User: A helical tyrosine on my target, an SMI1/KNR4 family protein, is contacted by both chains of an antibody Fv.

Target: MMYRELFEYPDNPASEEEIDHIKRWCGSFLPQDYLRFLRECNGAETPKGSASPDDSVVLWGAMESCELTEAYCYMDYIPRTLAIGSDGGGESIIFDRSQGETPDNWPIYRVPMGDLCLESMVLLAASFKEWREAGFPLKFENA

Starting Fv: VH: QITLKESGPTLVKPTQTLTLTCTVSGFSLTYNLVHWIRQPPGKALEWLGVIVNEERGRYNAAFMSRLTITKDNSKNQVVLTMNNMDPVDTATYYCARQDSRYLPLDYWGQGTLVTVSS VL: DIQMTQSPSSLSASVGDRVTITCKASQDIFKYLAWYQQKPGKAPKLLIYDASRRATGVPDRFSGSGYGTDFTFTISSLQPEDIATYFCQQHFSIRATFGQGTKLEIK

In silico complex, binder last:
């Protein structure tokens, strides 16, 4: 199965300018699996049933991820956030860029939009790659 | 049934503090944002602010020196407090929910007219 | 703050006419623009979000388009019940901002 076929409603690939922009915005490399996502579909939805029976997660493109992270002031509440999407149930899906020695180890969290703070973050996976391989769950295995 | 309802005084004297309560039903304040917006008679909508968690909000710069928004997620209430009211603050005050998936203001309260008499 | 410039400020048209209202953002807001209808004494009602998506129950004659900074709201065939003030609002930033409104009247 092609990587792009893992997603629904994929947008056109990100341009190299868009990729360069998000790298500069983050101040680092990107997670390799996330970079592949952007290069194959610069925004998409996860398959129906991946998050809940009738729902999916909306994943934003490179530019929207950077701009919405700033426009919704995530980093004022959770430092070094990169918000990458929404579950449609009031949760933001974010990378915590303060964790791990490389971007490949940025963990994935969900956080309630009406209670944006460190204490409200819920771990979903240790990396984007692991999150995708688990089928984009909205709870960690122990939930 | 998603609802929002503004309640509080309809008449305030200049220099007094206005306190309005938005009581919500059918959704959780933990997962949704509630904004305060006002509309002076015959004029455009003015965004006042939003509370993001129980500690901190974001406010319109024009009002931030005298405006506080608080919430209690367990009571389903969002409270607007505006100090030092002036006749120019006469307006209909609305609370509105922000749609979490597509991020529009999708449900509004009916509004409450607050008159500040000089 | 993101400024929303709406035009025209008022508009008079006949039943059956095509009506067009524009909204410009002071910066790129991608697709994150909403259109509201407000009748006298009532709260705004959401018609369009994400530039072009109709809210549930909104008639097909209402449509929107645009991306980036320039947005258009259209009523394809004006009806008598469409007399209202129409507002745009960007939902790109947590700091919501609104256009000044367009008062629509029937000739």
């Amino acid at each position: 199965m092609m990587y792009r076929e893992l997603f629904e409603y994929p947008d056109n690939p990100a341009s190299e300018e868009e990729i360069d922009h998000i790298k500069r915005w983050c101040g680092s490399f990107l997670p390799q699996d996330y970079l592949r996502f952007l290069r194959e579909c610069n925004g998409a939805e996860t398959p129906k049933g991946s998050a809940s029976p009738d729902d999916s997660v909306v994943l934003w493109g490179a530019m929207e991820s950077c701009e919405l992270t700033e426009a919704y002031c995530y980093m004022d509440y959770i430092p070094r956030t990169l918000a990458i999407g929404s579950d449609g149930g009031g949760e933001s899906i974010i990378f915590d860029r303060s964790q791990g020695e490389t971007p490949d180890n940025w963990p994935i969290y969900r956080v309630p939009m009406g209670d944006l703070c460190l204490e409200s973050m819920v771990l979903l996976a240790a990396s984007f790659k692991e999150w995708r391989e688990a089928g984009f769950p909205l709870k960690f295995e122990n939930a | 049934q998603i609802t929002l309802k503004e309640s509080g005084p309809t008449l305030v004297k200049p220099t007094q503090t206005l306190t309005l309560t938005c009581t919500v039903s059918g959704f959780s304040l933990t997962y949704n944002l509630v904004h305060w917006i006002r509309q002076p008679p015959g004029k455009a909508l003015e965004w006042l602010g939003v509370i993001v968690n129980e500690e901190r909000g974001r406010y319109n710069a024009a009002f931030m020196s005298r405006l506080t928004i608080t919430k209690d997620n367990s009571k389903n209430q969002v409270v607007l407090t505006m100090n030092n009211m002036d006749p120019v603050d006469t307006a209909t005050y609305y609370c509105a929910r922000q749609d979490s998936r597509y991020l529009p203001l999708d449900y509004w309260g009916q509004g409450t007219l607050v008159t500040v008499s000089s | 703050d993101i400024q929303m410039t709406q035009s025209p400020s008022s508009l008079s048209a006949s039943v059956g006419d095509r009506v067009t209202i524009t909204c410009k953002a002071s910066q790129d807001i991608f697709k994150y623009l909403a259109w509201y209808q407000q009748k006298p004494g009532k709260a705004p009602k959401l018609l369009i979000y994400d530039a072009s998506r109709r809210a549930t129950g909104v008639p097909d004659r209402f449509s929107g388009s645009g991306y980036g900074t320039d947005f258009t709201f259209t009523i394809s065939s004006l009806q008598p019940e469409d007399i209202a003030t129409y507002f745009c609002q960007q939902h790109f930033s947590i700091r919501a901002t609104f256009g000044q409104g367009t008062k629509l009247e029937i000739k």

How do they fit together?

Reply: That tyrosine is Y72, numbering sequentially along each chain rather than by an antibody scheme. VL covers the helical surface from M63 to Y72, while VH reaches Y72, Y77 and the target's loops around G88 and G114. All structures and binding effects here are computed predictions, and none is measured.

User: What comes of S to G at position 93 of VL?

Reply: VL S93, in CDR-L3, hydrogen-bonds to the backbone of target A71. The variant ranks far lower than the start, which remains the current lead. Glycine makes no stable contact, and VL Y32 and F92 lose their packing against target L68 and A71, respectively. The serine probably helps seat VL on the helix.

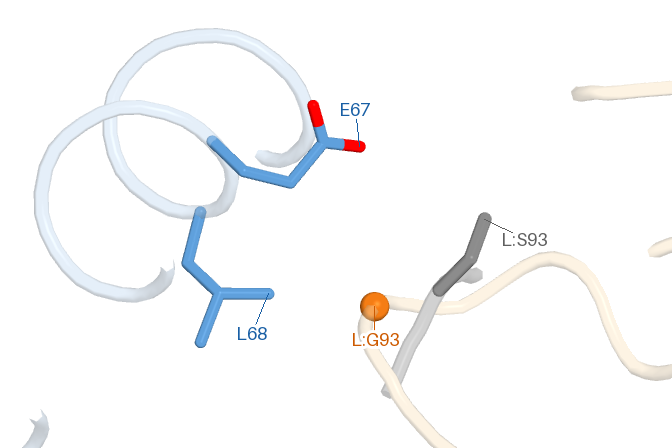
S to G at position 93 of VL, with the old binder overlaid on the new pose, the old residue gray, the new orange, and target E67 and L68 blue. In every panel, a dashed line is a polar contact in that particular model; the discussion ignores those that don't recur across predictions.

User: And S to V at position 100 of VH, with F to Y at position 30 of VL?

Reply: VH S100, in CDR-H3, hydrogen-bonds with target S86 and G90, while VL F30, in CDR-L1, rests against M63, E64 and E67. The pair scores below the current lead. Valine touches target G90 and M113 but forms neither bond, and tyrosine keeps the old ring's partners. The missing bonds may be responsible, though neither substitution is tested alone.

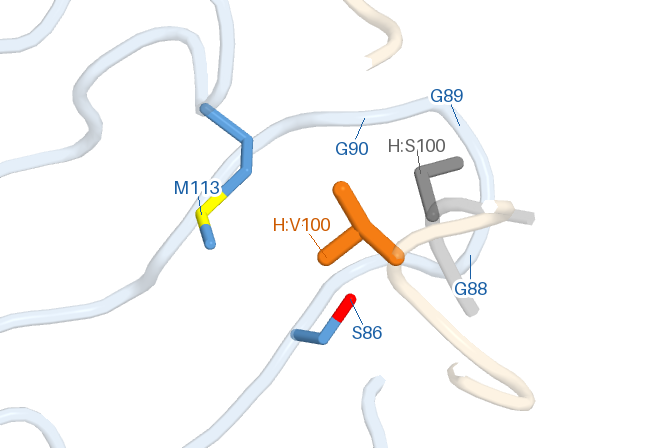
S to V at position 100 of VH, beside target S86, G90 and M113.

User: How about I to W at position 94 of VL?

Reply: VL I94 lies against target Y72 and shares a backbone-to-backbone hydrogen bond with A71. Tryptophan is predicted to be very damaging. It contacts target Y72 and C73 and bonds to the Y72 backbone, but the A71 bond disappears, suggesting that its bulk displaces the loop.

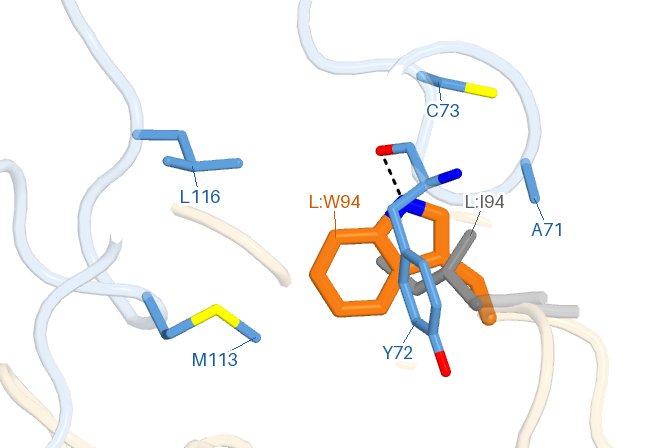
I to W at position 94 of VL, near target A71, Y72 and C73.

User: What does G to Y at position 57 of VH do?

Reply: VH G57, in CDR-H2, only grazes target Y77. This design ranks far lower than the current lead. Tyrosine adds no real contact, while VH V52 loses its backbone bond to target D115 and VH N53 its packing there. The loop may need glycine's flexibility or small size.

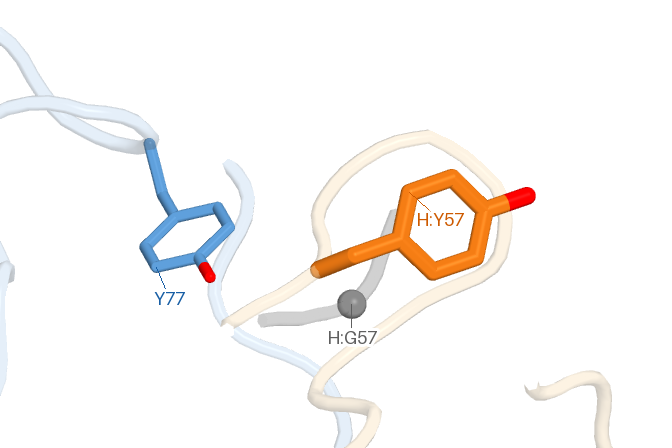
G to Y at position 57 of VH, with target Y77.

User: And F to W at position 92 of VL?

Reply: VL F92 sits against target E67, L68 and A71. The substitution scores far below the current lead. No reliable pose emerges, so new contacts are unknown, although the larger ring might not fit against the helix.

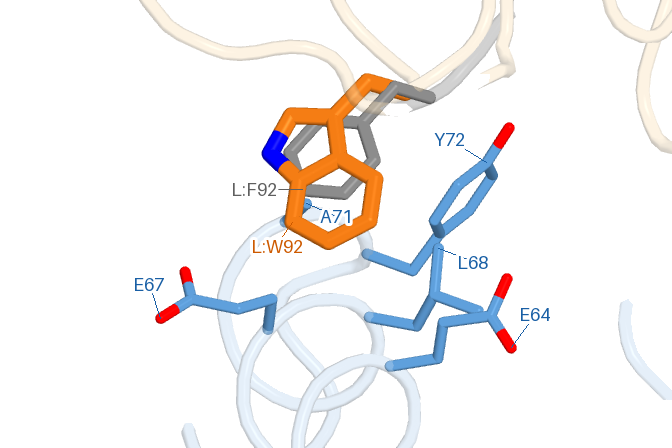
F to W at position 92 of VL, overlaid on the earlier pose beside target E67, L68 and A71.

User: What about G to L at position 57 of VH?

Reply: The glycine again has just its faint contact with target Y77. Leucine ranks far lower than the current lead. It too merely brushes Y77, so the contacts don't explain the drop.

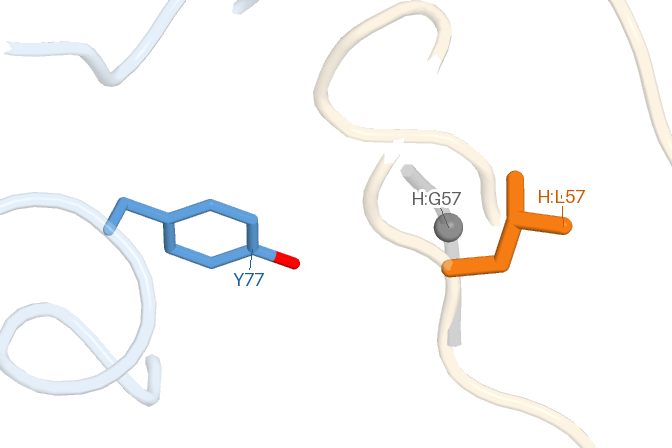
G to L at position 57 of VH, with target Y77.

User: How does F to M at position 30 of VL fare?

Reply: The phenylalanine covers target M63, E64 and E67. Methionine is predicted to be advantageous, and this design becomes the current lead. It touches only M63 and E64 here, so the benefit may come from a flexible chain fitting the helix better than a rigid ring.

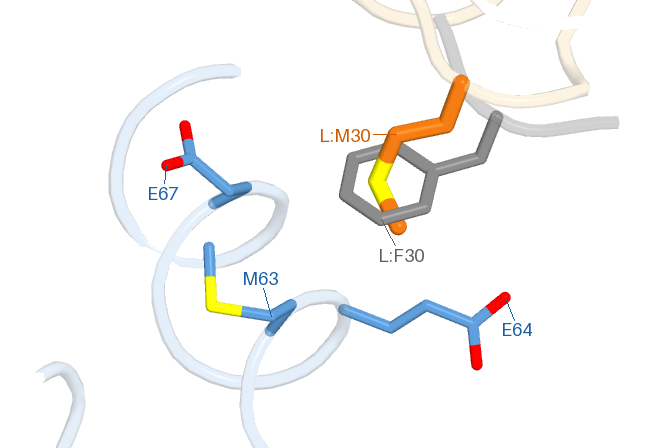
F to M at position 30 of VL, beside target M63, E64 and E67.

User: What if VH takes G to A at position 57 and S to A at position 100?

Reply: In the current lead, VH G57 skims target Y77 and VH S100 bonds to the backbone of target G88. The combination ranks lower and is dropped. VH A57 has no consistent contact, while A100 touches target G90 and bonds through its backbone to S86. Lost flexibility or the lost hydroxyl could matter, but this round cannot separate them.

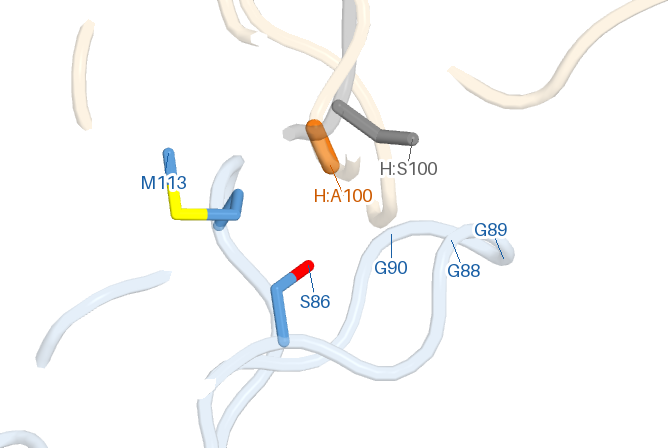
S to A at position 100 of VH, near target S86, G88 and G90.

User: And N to F at position 32 of VH?

Reply: VH N32, in CDR-H1, hardly reaches target G114. Phenylalanine is predicted to be tolerated, ranking about level, so the current lead stays. The ring settles on target G89 and G90, and VH R101 gains bonds to the backbone of target S56 and D87, without evident benefit.

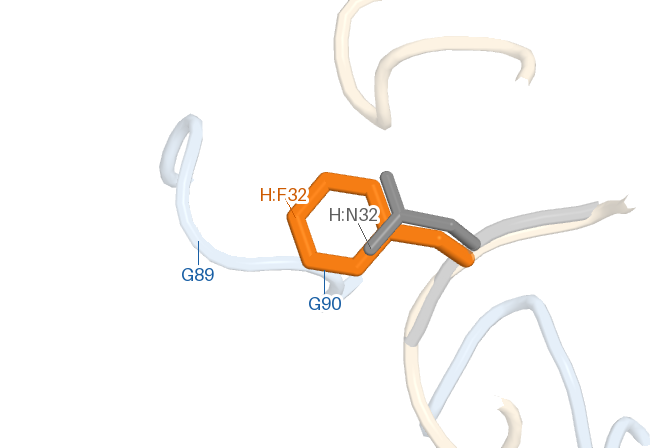
N to F at position 32 of VH, with target G89 and G90.

User: What happens with R to E at position 58 of VH?

Reply: VH R58, in CDR-H2, touches target C73, D76 and Y77, with a salt bridge to D76 and a hydrogen bond to Y77. The variant scores above the current lead and replaces it. Glutamate keeps the C73 and Y77 contacts, and VH T30 gains a backbone bond with target D115. A negative charge near D76 would normally be unfavorable, so the local contacts don't explain the gain; perhaps VH sits better overall.

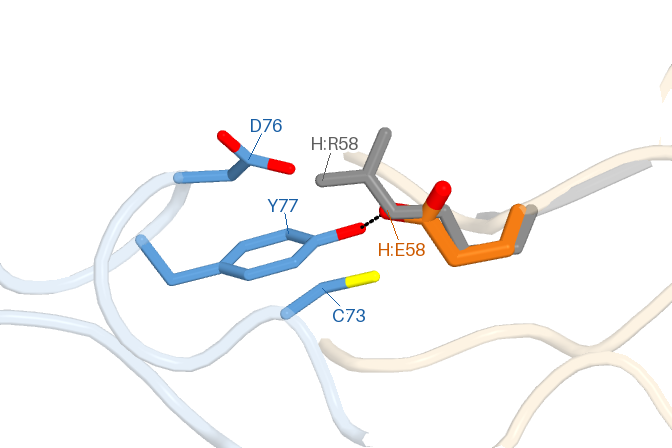
R to E at position 58 of VH, beside target C73, D76 and Y77.

User: How about R to K at position 101 of VH?

Reply: In the current lead, VH R101 of CDR-H3 just leans on target G88. Lysine ranks about the same and is not adopted. It adds contact with target V58, while VH T30 loses its bond to target D115, possibly an even trade.

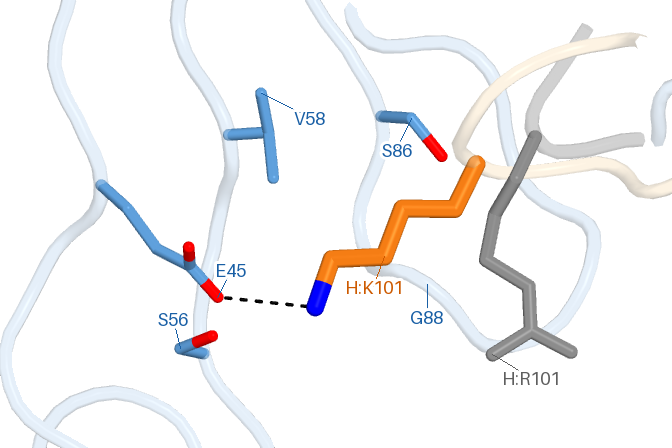
R to K at position 101 of VH, near target V58 and G88.

User: And N to F at position 32 with R to K at position 101, both in VH?

Reply: The asparagine scarcely meets target G114, and the arginine rests on G88. Together the substitutions rank higher, and both enter the current lead. VH F32 covers target G89 and G90. VH K101 forms salt bridges with target E45 and D55, hydrogen-bonds with S56, S86 and D87, and lies along V58, D87 and G88. VH Y102 also bonds to target E45. Neither substitution helps alone, although phenylalanine's solo round uses an earlier lead. Plausibly the ring, lying on exposed glycine backbone, helps position lysine among the acidic residues.

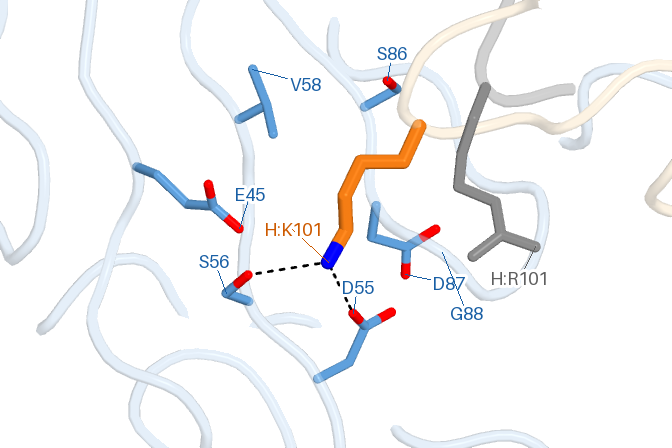
R to K at position 101 of VH, among target E45, D55, S56 and D87.

User: What about F to Y at position 92 and S to F at position 93, both in VL?

Reply: VL F92 now touches target E67 and A71, and VL S93 bonds to the A71 backbone. This pair is predicted to be damaging, so the current lead holds. Tyrosine gains a hydrogen bond to E67 but leaves A71, while phenylalanine touches A71 without bonding. Losing serine's hydroxyl would fit the earlier glycine result, but either substitution could be responsible.

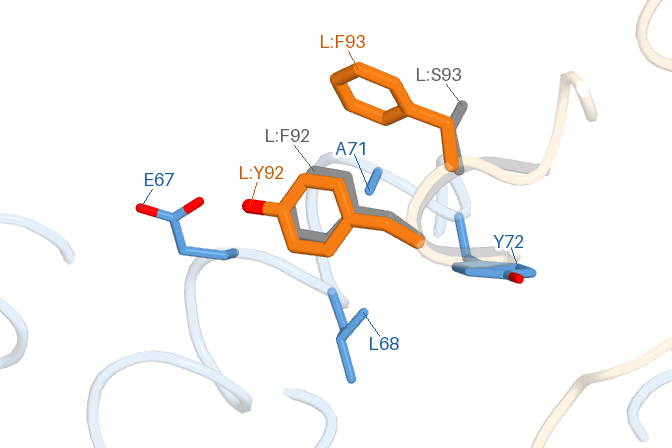
F to Y at position 92 and S to F at position 93 of VL, beside target E67 and A71.

User: And I to G at position 94 of VL?

Reply: The isoleucine still contacts target Y72 and bonds backbone to backbone with A71. Glycine scores about level with the current lead and is not carried forward. Its Y72 packing is gone, but the A71 bond survives. VL S93 trades its own A71 bond for packing there and a backbone bond to Y72. Given the tryptophan result, the backbone bond at position 94 seems to matter more than the side chain.

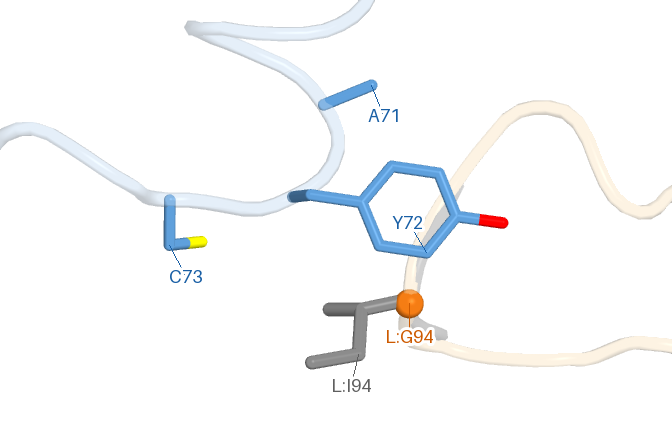
I to G at position 94 of VL, near target A71, Y72 and C73.

User: Which design is best overall?

Reply: The one combining F to M at position 30 of VL with three VH substitutions: N to F at position 32, R to E at position 58 and R to K at position 101. It ranks far higher than the start, with a confidently predicted interface.

Final Fv: VH: QITLKESGPTLVKPTQTLTLTCTVSGFSLTYFLVHWIRQPPGKALEWLGVIVNEERGEYNAAFMSRLTITKDNSKNQVVLTMNNMDPVDTATYYCARQDSKYLPLDYWGQGTLVTVSS VL: DIQMTQSPSSLSASVGDRVTITCKASQDIMKYLAWYQQKPGKAPKLLIYDASRRATGVPDRFSGSGYGTDFTFTISSLQPEDIATYFCQQHFSIRATFGQGTKLEIK

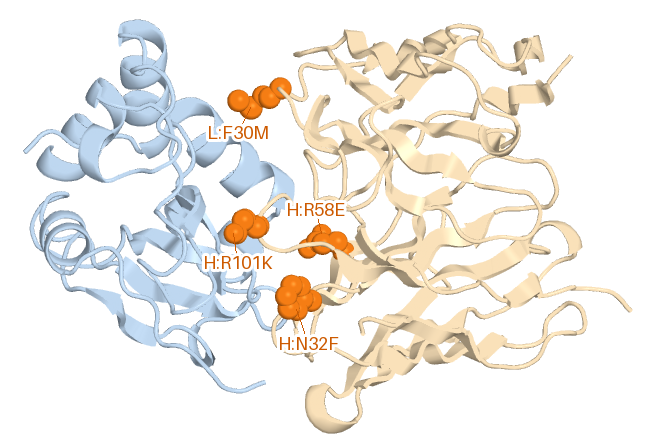
The final complex, with the target pale blue, the binder pale orange and side chains that differ from the start as orange spheres.

User: So what does this target want from a binder?

Reply: Along the target's helical face, the predictions favor flexible methionine at VL 30, phenylalanine at VL 92, serine at VL 93 and a backbone bond from VL 94 to target A71. VH Q98 and L103 meet target Y72, and VH T30, Y31, V52 and N53 hold the target's P112 to L116 loop, though none of these six is varied.

At the target's glycine-rich loop and nearby acids, they favor phenylalanine at VH 32 paired with lysine at VH 101, probably with a small hydrogen-bonding serine at VH 100. Beside target Y77, glutamate is preferred to arginine at VH 58.

They disfavor tryptophan at VL 92 or 94, glycine at VL 93, and bulky replacements for glycine at VH 57.